# Tuning an antibody against the pyruvate ferredoxin oxidoreductase delta subunit

Target, from the bacterial pyruvate ferredoxin oxidoreductase delta subunit: MYYVAKVDQEKCATYNCRQCTLFCPEANTLMFDEDKNAAYVVEDRCKGCALCVYVCSDLLKRDCITMEMVT

Starting antibody Fv: VH: QVQLVQSGAEVQKPGASVKVSCKASGYTSDISITNWVRQATGQGLEWMGWMLTYLGFTGYAQKFQGRVTLTRNTSISTAYMELTSLRSEDTAVYYCATYVLTLDPGDPAQIYWGQGTLVTVSS VL: DIQLTQSPSSLSASVGDSVTITCRASQGIGKNLAWYQQRPGKVPEVLIYAASKLESGVPSRFSGSGSGTDFTLTISSLQPEDVATYYCQKDNGIDRTFGQGTRLEIK

The predicted pose of the binder on its target:
């Protein structure tokens, strides 16, 4: 049981934004899907630091990323 | 409008330490990542580490792990890079380079560079 | 750490030429690659982000392509002001390494 970031890709795509990908400290974890025009998380690599949620929600006010428990 | 101003040139002896400052204006630190990069004369760019400026989280290049420490003082909008156990090969210009978030849809984060700080290590 | 290897290390070309510089990453990095220009005596400036997206104010004769491990920077219709050293950089995560640089000169 652990927490990972999840991106609402439909919502994310409306902003044409990829700034969150610069702020994830884990290599190749928060990535950008060119076909969907949205960010996504490689869950196996995510350490659950929630910095992407802070950037997307608190700083940018876009609310496209949430932390969800995985069992 | 965004400016990064670095501290002045330093001359140090081998074995000493140096601490370079990078003072920011025109944005708040909670929306930025500060990188430190050096360049010896006639050589390429060498990334040293980064800091999430407001929160203080850091990552370091393996080559500098154990010798470099990145810190900040958010009340004066200043980031610091300290390099210890200096050697002659550490002679270089040291840059701060900061990504700053943008609020407009479709606009990428912007990167700004300080003017550079020459550190000379000689006996 | 990820290694980025640029090719060639230097090149000389004439005004109006098209030149290509390559960058190879030791592991896949998606599109997390930036290209920088450093003119003599100046601080580095970003040209390209996300492998292919042009930074605001950069002339359209600059273009980037690639993903994964193999990336290219192309300068079409070379101009005298393009004399510089060009660097690729992986610009995300904990490992933000630069390539060794490619020096471009005008004949």
């Amino acid at each position: 049981m652990y927490y990972v970031a999840k991106v609402d890709q439909e919502k994310c795509a409306t902003y044409n934004c990829r700034q969150c990908t610069l702020f994830c400290p884990e290599a190749n974890t928060l990535m950008f899907d060119e076909d969907k025009n949205a960010a996504y998380v490689v869950e196996d690599r995510c350490k659950g630091c929630a910095l992407c949620v802070y950037v997307c929600s608190d700083l940018l006010k876009r609310d496209c990323i949430t932390m969800e428990m995985v069992t | 409008q965004v400016q990064l101003v670095q501290s002045g040139a330093e001359v140090q002896k081998p074995g000493a330490s140096v601490k370079v400052s990078c003072k920011a204006s025109g944005y708040t630190s909670d929306i930025s990542i500060t990188n430190w990069v050096r360049q010896a004369t006639g050589q390429g760019l060498e990334w040293m580490g980064w800091m999430l400026t407001y929160l203080g989280f850091t990552g370091y290049a393996q080559k500098f792990q154990g010798r470099v420490t990145l810190t900040r003082n958010t009340s004066i909008s200043t980031a610091y890079m300290e390099l210890t156990s200096l050697r002659s090969e550490d002679t270089a210009v040291y840059y701060c380079a900061t990504y700053v978030l943008t609020l407009d849809p479709g606009d990428p984060a912007q990167i700004y560079w300080g003017q550079g700080t020459l550190v000379t290590v000689s006996s | 750490d990820i290694q980025l290897t640029q090719s060639p290390s230097s090149l000389s070309a004439s005004v109006g030429d098209s030149v290509t510089i390559t960058c190879r990453a030791s592991q896949g990095i998606g599109k997390n690659l930036a290209w920088y220009q450093q003119r003599p005596g100046k601080v580095p400036e970003v040209l390209i982000y996300a492998a292919s997206k042009l930074e605001s104010g950069v002339p359209s004769r600059f273009s980037g392509s690639g993903s994964g491990t193999d990336f290219t920077l192309t300068i079409s219709s070379l101009q005298p002001e393009d004399v510089a050293t060009y660097y690729c950089q992986k610009d995300n995560g904990i490992d933000r390494t630069f390539g060794q640089g490619t020096r471009l000169e005008i004949k």

The site combines a hydrophobic patch, including target L22, F23, L59 and L60, with exposed backbone in the target's C24–N28 loop. The antibody's CDR-H3 lies across the patch, while CDR-L3 meets the loop. Numbering runs sequentially along each chain rather than following an antibody scheme. All structures and outcomes here are computed, not measured.

Each trial is compared with the reference, the best design so far.

## Trial 1

Do heavy-chain S32V and light-chain G93K improve binding, or are they a liability?

Result: They are a large predicted liability. In the starting design, heavy-chain S32 grazes target F23, and light-chain G93 shares a backbone hydrogen bond with target C24. The variant cannot be placed reliably, so its contacts are unknown. Lysine may be too bulky for a spot where glycine approaches the target so closely, but either change could be responsible.

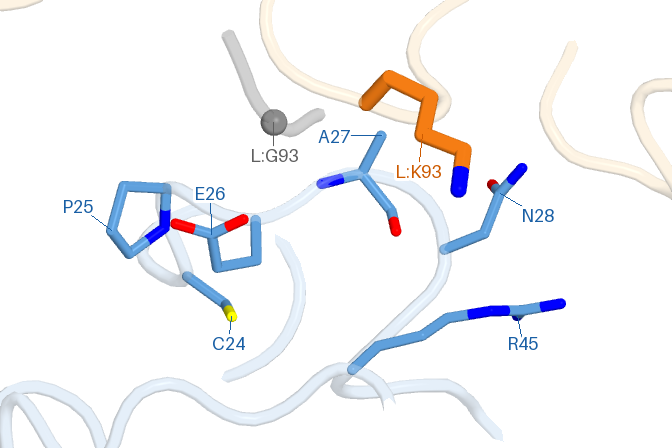
Light-chain G93K, laid onto the earlier pose beside target C24–N28, with the old residue gray, the new one orange and target residues blue. In every panel, a dashed line is a polar contact in that particular model; only those that persist from model to model count as bonds in the text.

## Trial 2

Is light-chain K31H good or bad for binding?

Result: Neither, really; predicted binding holds steady, and the reference stays. Both side chains rest against target E34, suggesting that lysine's full positive charge adds little here.

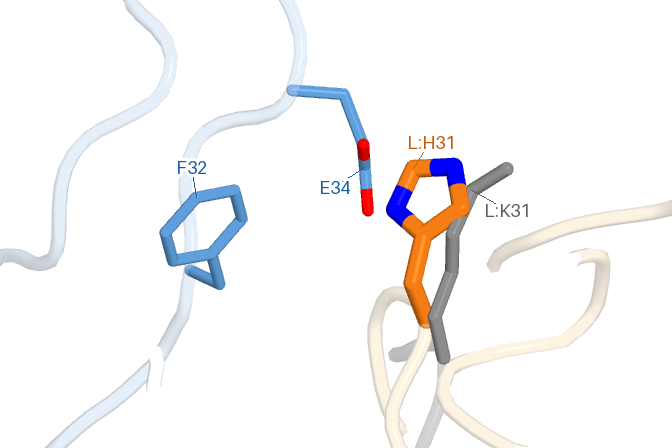
Light-chain K31H beside target F32 and E34.

## Trial 3

True or false: heavy-chain D107Q strengthens binding.

Result: False; modelled binding is essentially unchanged, and the change is dropped. Aspartate and glutamine both merely brush target Q19, so this CDR-H3 side chain seems peripheral.

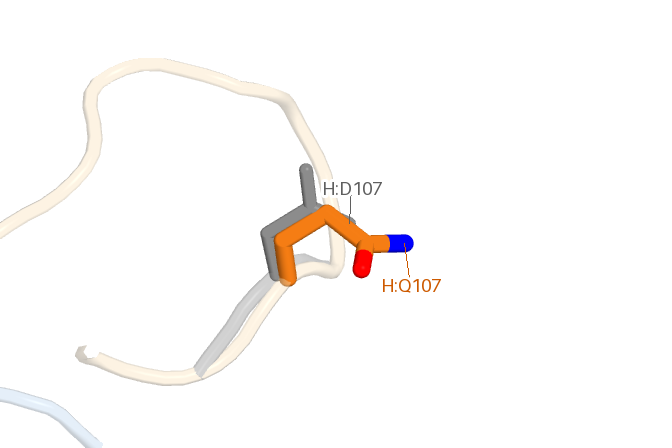
Heavy-chain D107Q, with no target residue near enough to draw.

## Trial 4

Does light-chain D95R compromise binding relative to the reference?

Result: No, it is a predicted improvement and becomes the reference. The aspartate has no consistent target contact, and the arginine only skims target P25. Its CDR-L3 neighbors gain more: light-chain G93 and I94 form backbone hydrogen bonds with target T21 and L22, respectively, and I94 meets target F23.

Meanwhile, heavy-chain I31 and W50 lose their packing against target L59 and P25, as does light-chain A50 against target R18. The benefit is probably indirect, coming from how the loop sits.

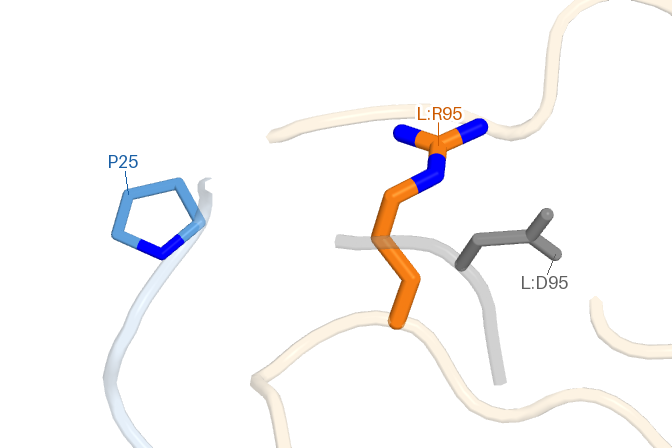
Light-chain D95R near target P25, with the old binder laid onto the new pose.

## Trial 5

Do heavy-chain Y54D and light-chain N32H damage the interface?

Result: No, they are expected to benefit binding, and both carry forward. In CDR-H2, a tyrosine that grazes target Y54 gives way to an aspartate that hydrogen-bonds to it. In CDR-L1, asparagine only brushes target M31 and F32, whereas histidine packs against both and against target T21, and hydrogen-bonds to the F32 backbone. Its ring offers a broad surface as well as polar nitrogens.

Heavy-chain I31 regains target L59, while heavy-chain L52 loosens from target L51. Either change could supply the gain.

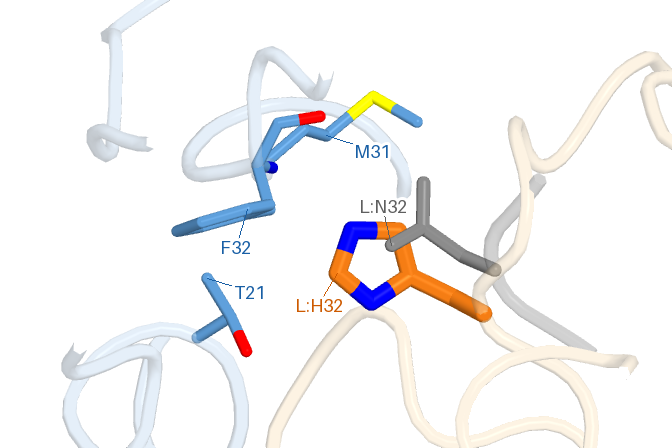
Light-chain N32H among target T21, M31 and F32.

## Trial 6

Do heavy-chain L52F and T102S make the antibody a weaker binder?

Result: Yes, it is predicted to be weaker, so neither is kept. Leucine hardly reaches target L51, while phenylalanine presses against target F23, L51, Y54 and L59. Serine preserves threonine's backbone hydrogen bond to target Q19. These contacts do not explain the decline; more packing need not mean a better design.

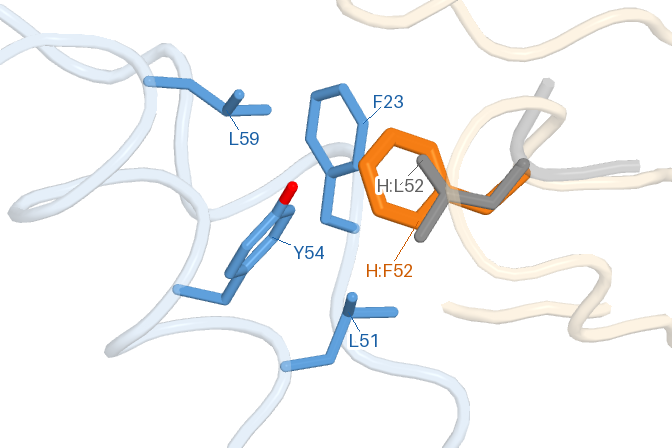
Heavy-chain L52F among target F23, L51, Y54 and L59.

## Trial 7

Do light-chain I29S and H32I improve binding, or are they a liability?

Result: They are a severe liability in the model and are discarded. Light-chain position 29 stays in marginal contact with target N28 and M31. Isoleucine at 32, however, only grazes target T21, giving up histidine's packing and its hydrogen bond to target F32. Light-chain G28 also loses its bond to target N28, although light-chain N92 picks up target A27 and N28. Losing histidine is the likelier cause, but I29S could also unsettle the loop.

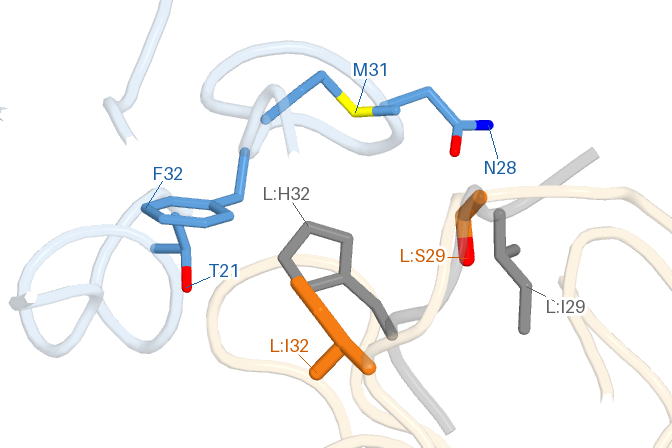
Light-chain H32I and I29S with target T21, N28, M31 and F32.

## Trial 8

Are heavy-chain A109P and light-chain D91E and I94V good or bad for binding?

Result: Neither; computed binding holds steady, and the reference stands. Proline adds target L22 to alanine's contact with target Q19. Glutamate, like aspartate, only skims target T21 and L22. Valine keeps isoleucine's packing against target F23 and P25 and its backbone bond with target C24, but loses the C24 packing and the bond with L22. The effects may be small or may cancel.

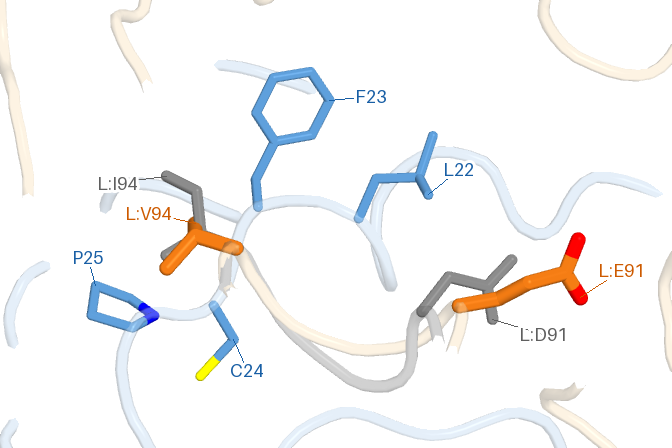
Light-chain I94V and D91E beside target L22–P25.

## Trial 9

True or false: heavy-chain T28D with light-chain I94G strengthens binding.

Result: False; predicted binding is about the same, and neither is adopted. Heavy-chain position 28 has no stable target contact either way. Glycine gives up isoleucine's packing against target F23, C24 and P25 and its bond with L22, yet keeps the backbone bond with C24. New heavy-chain contacts may compensate: W50 and D54 pack against target P25 and Y54, and T102 gains a hydrogen bond to target Q19.

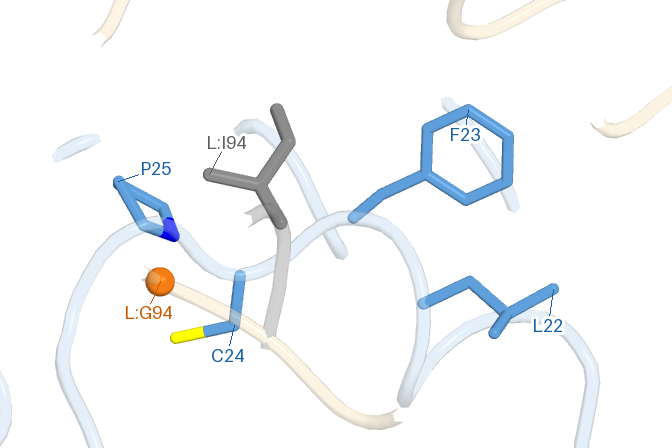
Light-chain I94G beside target L22–P25.

## Trial 10

Do heavy-chain I33L and light-chain I94S compromise binding relative to the reference?

Result: Yes, they compromise predicted binding and are dropped. Leucine keeps isoleucine's contact with target F23 and adds L22. Serine only brushes target P25 and A27, losing the packing and backbone bonds of light-chain I94. Light-chain H32 also stops packing against target F32, though contacts with target P25 and R18 appear elsewhere. Since glycine is tolerated at 94, the missing bond to target C24 may matter more than the missing bulk, but I33L cannot be excluded.

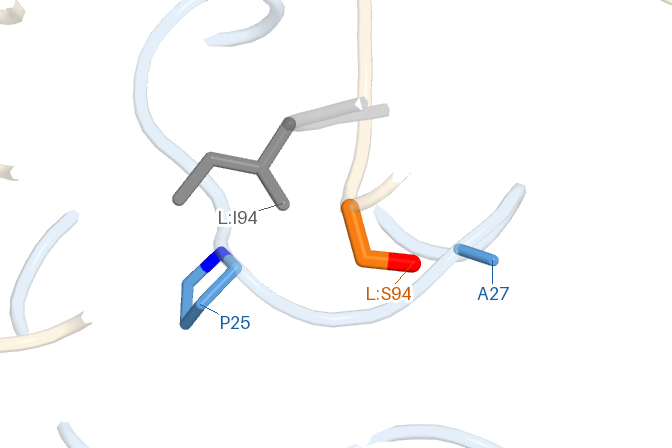
Light-chain I94S near target P25 and A27, with the old binder laid onto the new pose.

## Trial 11

Do heavy-chain I31L and L103V, with light-chain I94F, damage the interface?

Result: Yes, binding is expected to suffer, and none is kept. Heavy-chain L31 retains target L59 and adds F23. The shorter valine at 103 loses leucine's packing against target L60 and its backbone bond to target R62. Light-chain F94 still covers target F23–P25, but without the backbone bonds. Heavy-chain D54 and L55 also lose their hold on target Y54, and heavy-chain Y99 on target L22. The losses are too scattered to blame on one change.

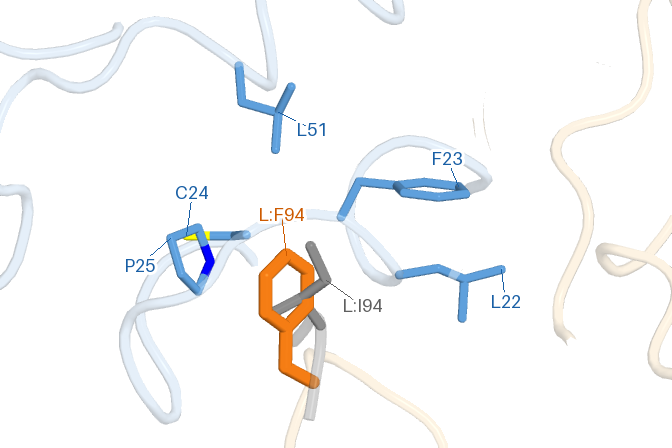
Light-chain I94F with target L22–P25 and L51.

## Trial 12

Do heavy-chain T102S and A109P, with light-chain G93A, make the antibody a weaker binder?

Result: No, it is predicted to be stronger and becomes the reference. Serine keeps the backbone bond to target Q19, and proline again extends packing from target Q19 to L22, perhaps also stiffening CDR-H3. Light-chain A93 trades glycine's backbone bond with target T21 for packing against target A27, where a methyl group appears to fit.

Heavy-chain Y99 gains target F23, while light-chain A50 and N92 settle against target R18 and N28. None of these changes is tested alone, so the credit belongs to the combination.

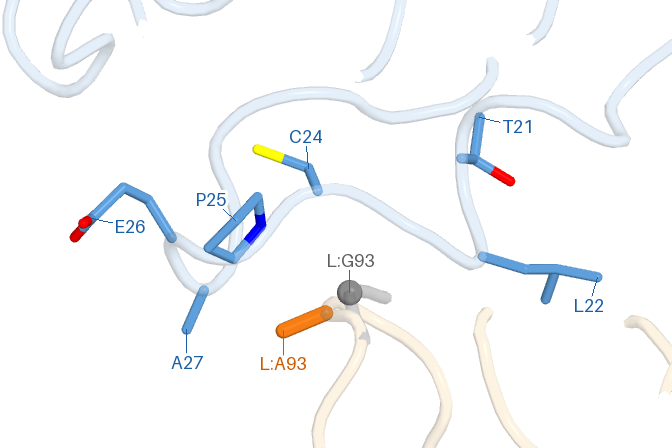
Light-chain G93A with target T21, L22 and C24–A27.

## Trial 13

Does light-chain I94T improve binding, or is it a liability?

Result: Neither; it is neutral in the model, so isoleucine stays. Threonine loses packing against target C24 but retains the backbone bond to it, along with contacts to target F23 and P25. Its similar branched shape appears sufficient despite the polar hydroxyl.

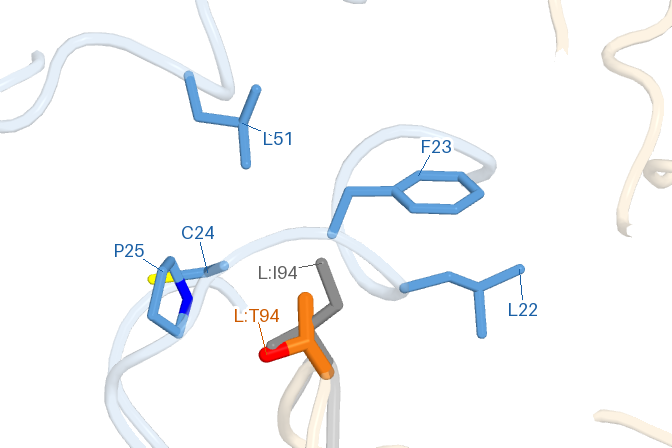
Light-chain I94T with target L22–P25 and L51.

## Trial 14

Are heavy-chain F57K and P108G good or bad for binding?

Result: Bad; predicted binding drops, and the reference stands. Neither residue at heavy-chain position 57 makes a lasting target contact, and glycine at 108 loses only proline's glancing touch on target Q19. Nearby, though, heavy-chain G106 loses its backbone bond with target Y15, and heavy-chain P109 its packing against target Q19 and L22. Flexible glycine may loosen CDR-H3, although F57K could contribute.

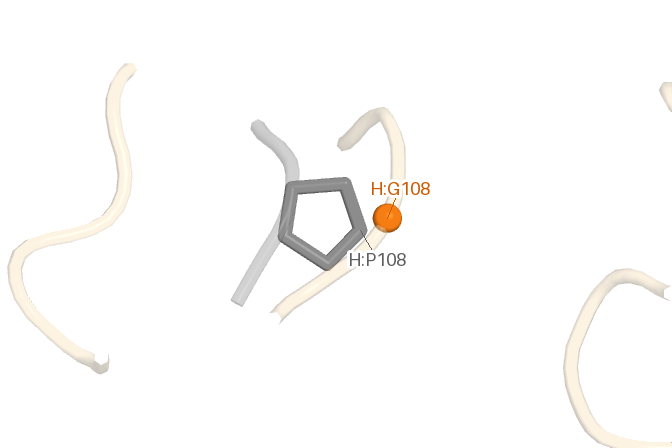
Heavy-chain P108G, with no target residue near enough to draw.

## Trial 15

True or false: heavy-chain D54Y and L55G, with light-chain R96Q, strengthen binding.

Result: False; modelled binding gets much weaker, and all are discarded. Heavy-chain D54's hydrogen bond and L55's packing, both to target Y54, dwindle to faint contacts. Light-chain R96 lies against target L22 and hydrogen-bonds to its backbone, while the shorter glutamine does neither. Other packing against target R18, L22 and F23 disappears too. Loosening separate parts of the interface together probably explains the size of the drop.

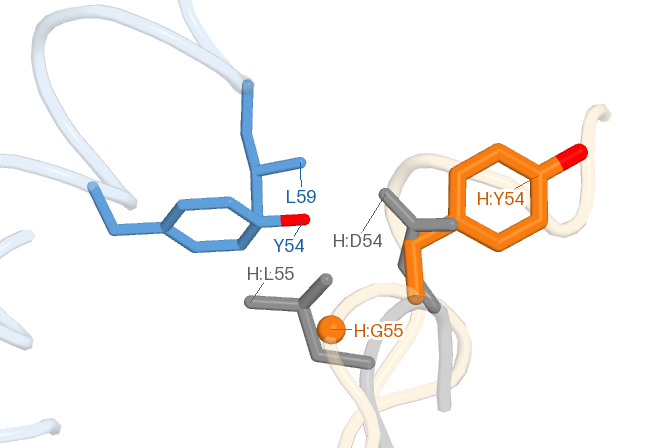
Heavy-chain D54Y and L55G beside target Y54 and L59.

## What the predictions favor

The best design comes from trial 12 and is predicted to bind far better than the start. It carries heavy-chain Y54D, T102S and A109P, and light-chain N32H, G93A and D95R.

Final sequence: VH: QVQLVQSGAEVQKPGASVKVSCKASGYTSDISITNWVRQATGQGLEWMGWMLTDLGFTGYAQKFQGRVTLTRNTSISTAYMELTSLRSEDTAVYYCATYVLSLDPGDPPQIYWGQGTLVTVSS VL: DIQLTQSPSSLSASVGDSVTITCRASQGIGKHLAWYQQRPGKVPEVLIYAASKLESGVPSRFSGSGSGTDFTLTISSLQPEDVATYYCQKDNAIRRTFGQGTRLEIK

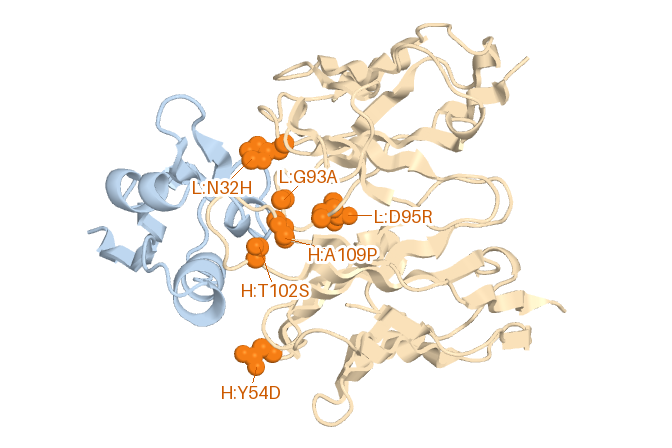
The final complex, with the target pale blue, the antibody pale orange and side chains that differ from the start as orange spheres.

The favored design covers the target's hydrophobic patch with heavy-chain I33, Y99, L101, L103 and P109. Around it, the predictions favor hydrogen bonds paired with packing: heavy-chain aspartate 54 and leucine 55 at target Y54, light-chain histidine 32 at target T21, M31 and F32, and light-chain arginine 96 at target L22.

In the light chain, they also favor arginine over aspartate at 95 and, tentatively, a small residue at 93. Position 94 accepts isoleucine, valine, threonine or glycine in designs that preserve its backbone bond with target C24.

Although the evidence comes from combined changes, the predictions argue against a long side chain at light-chain 93, glycine at heavy-chain 108, and replacements that sacrifice the hydrogen bonds to target L22, C24, F32 or Y54.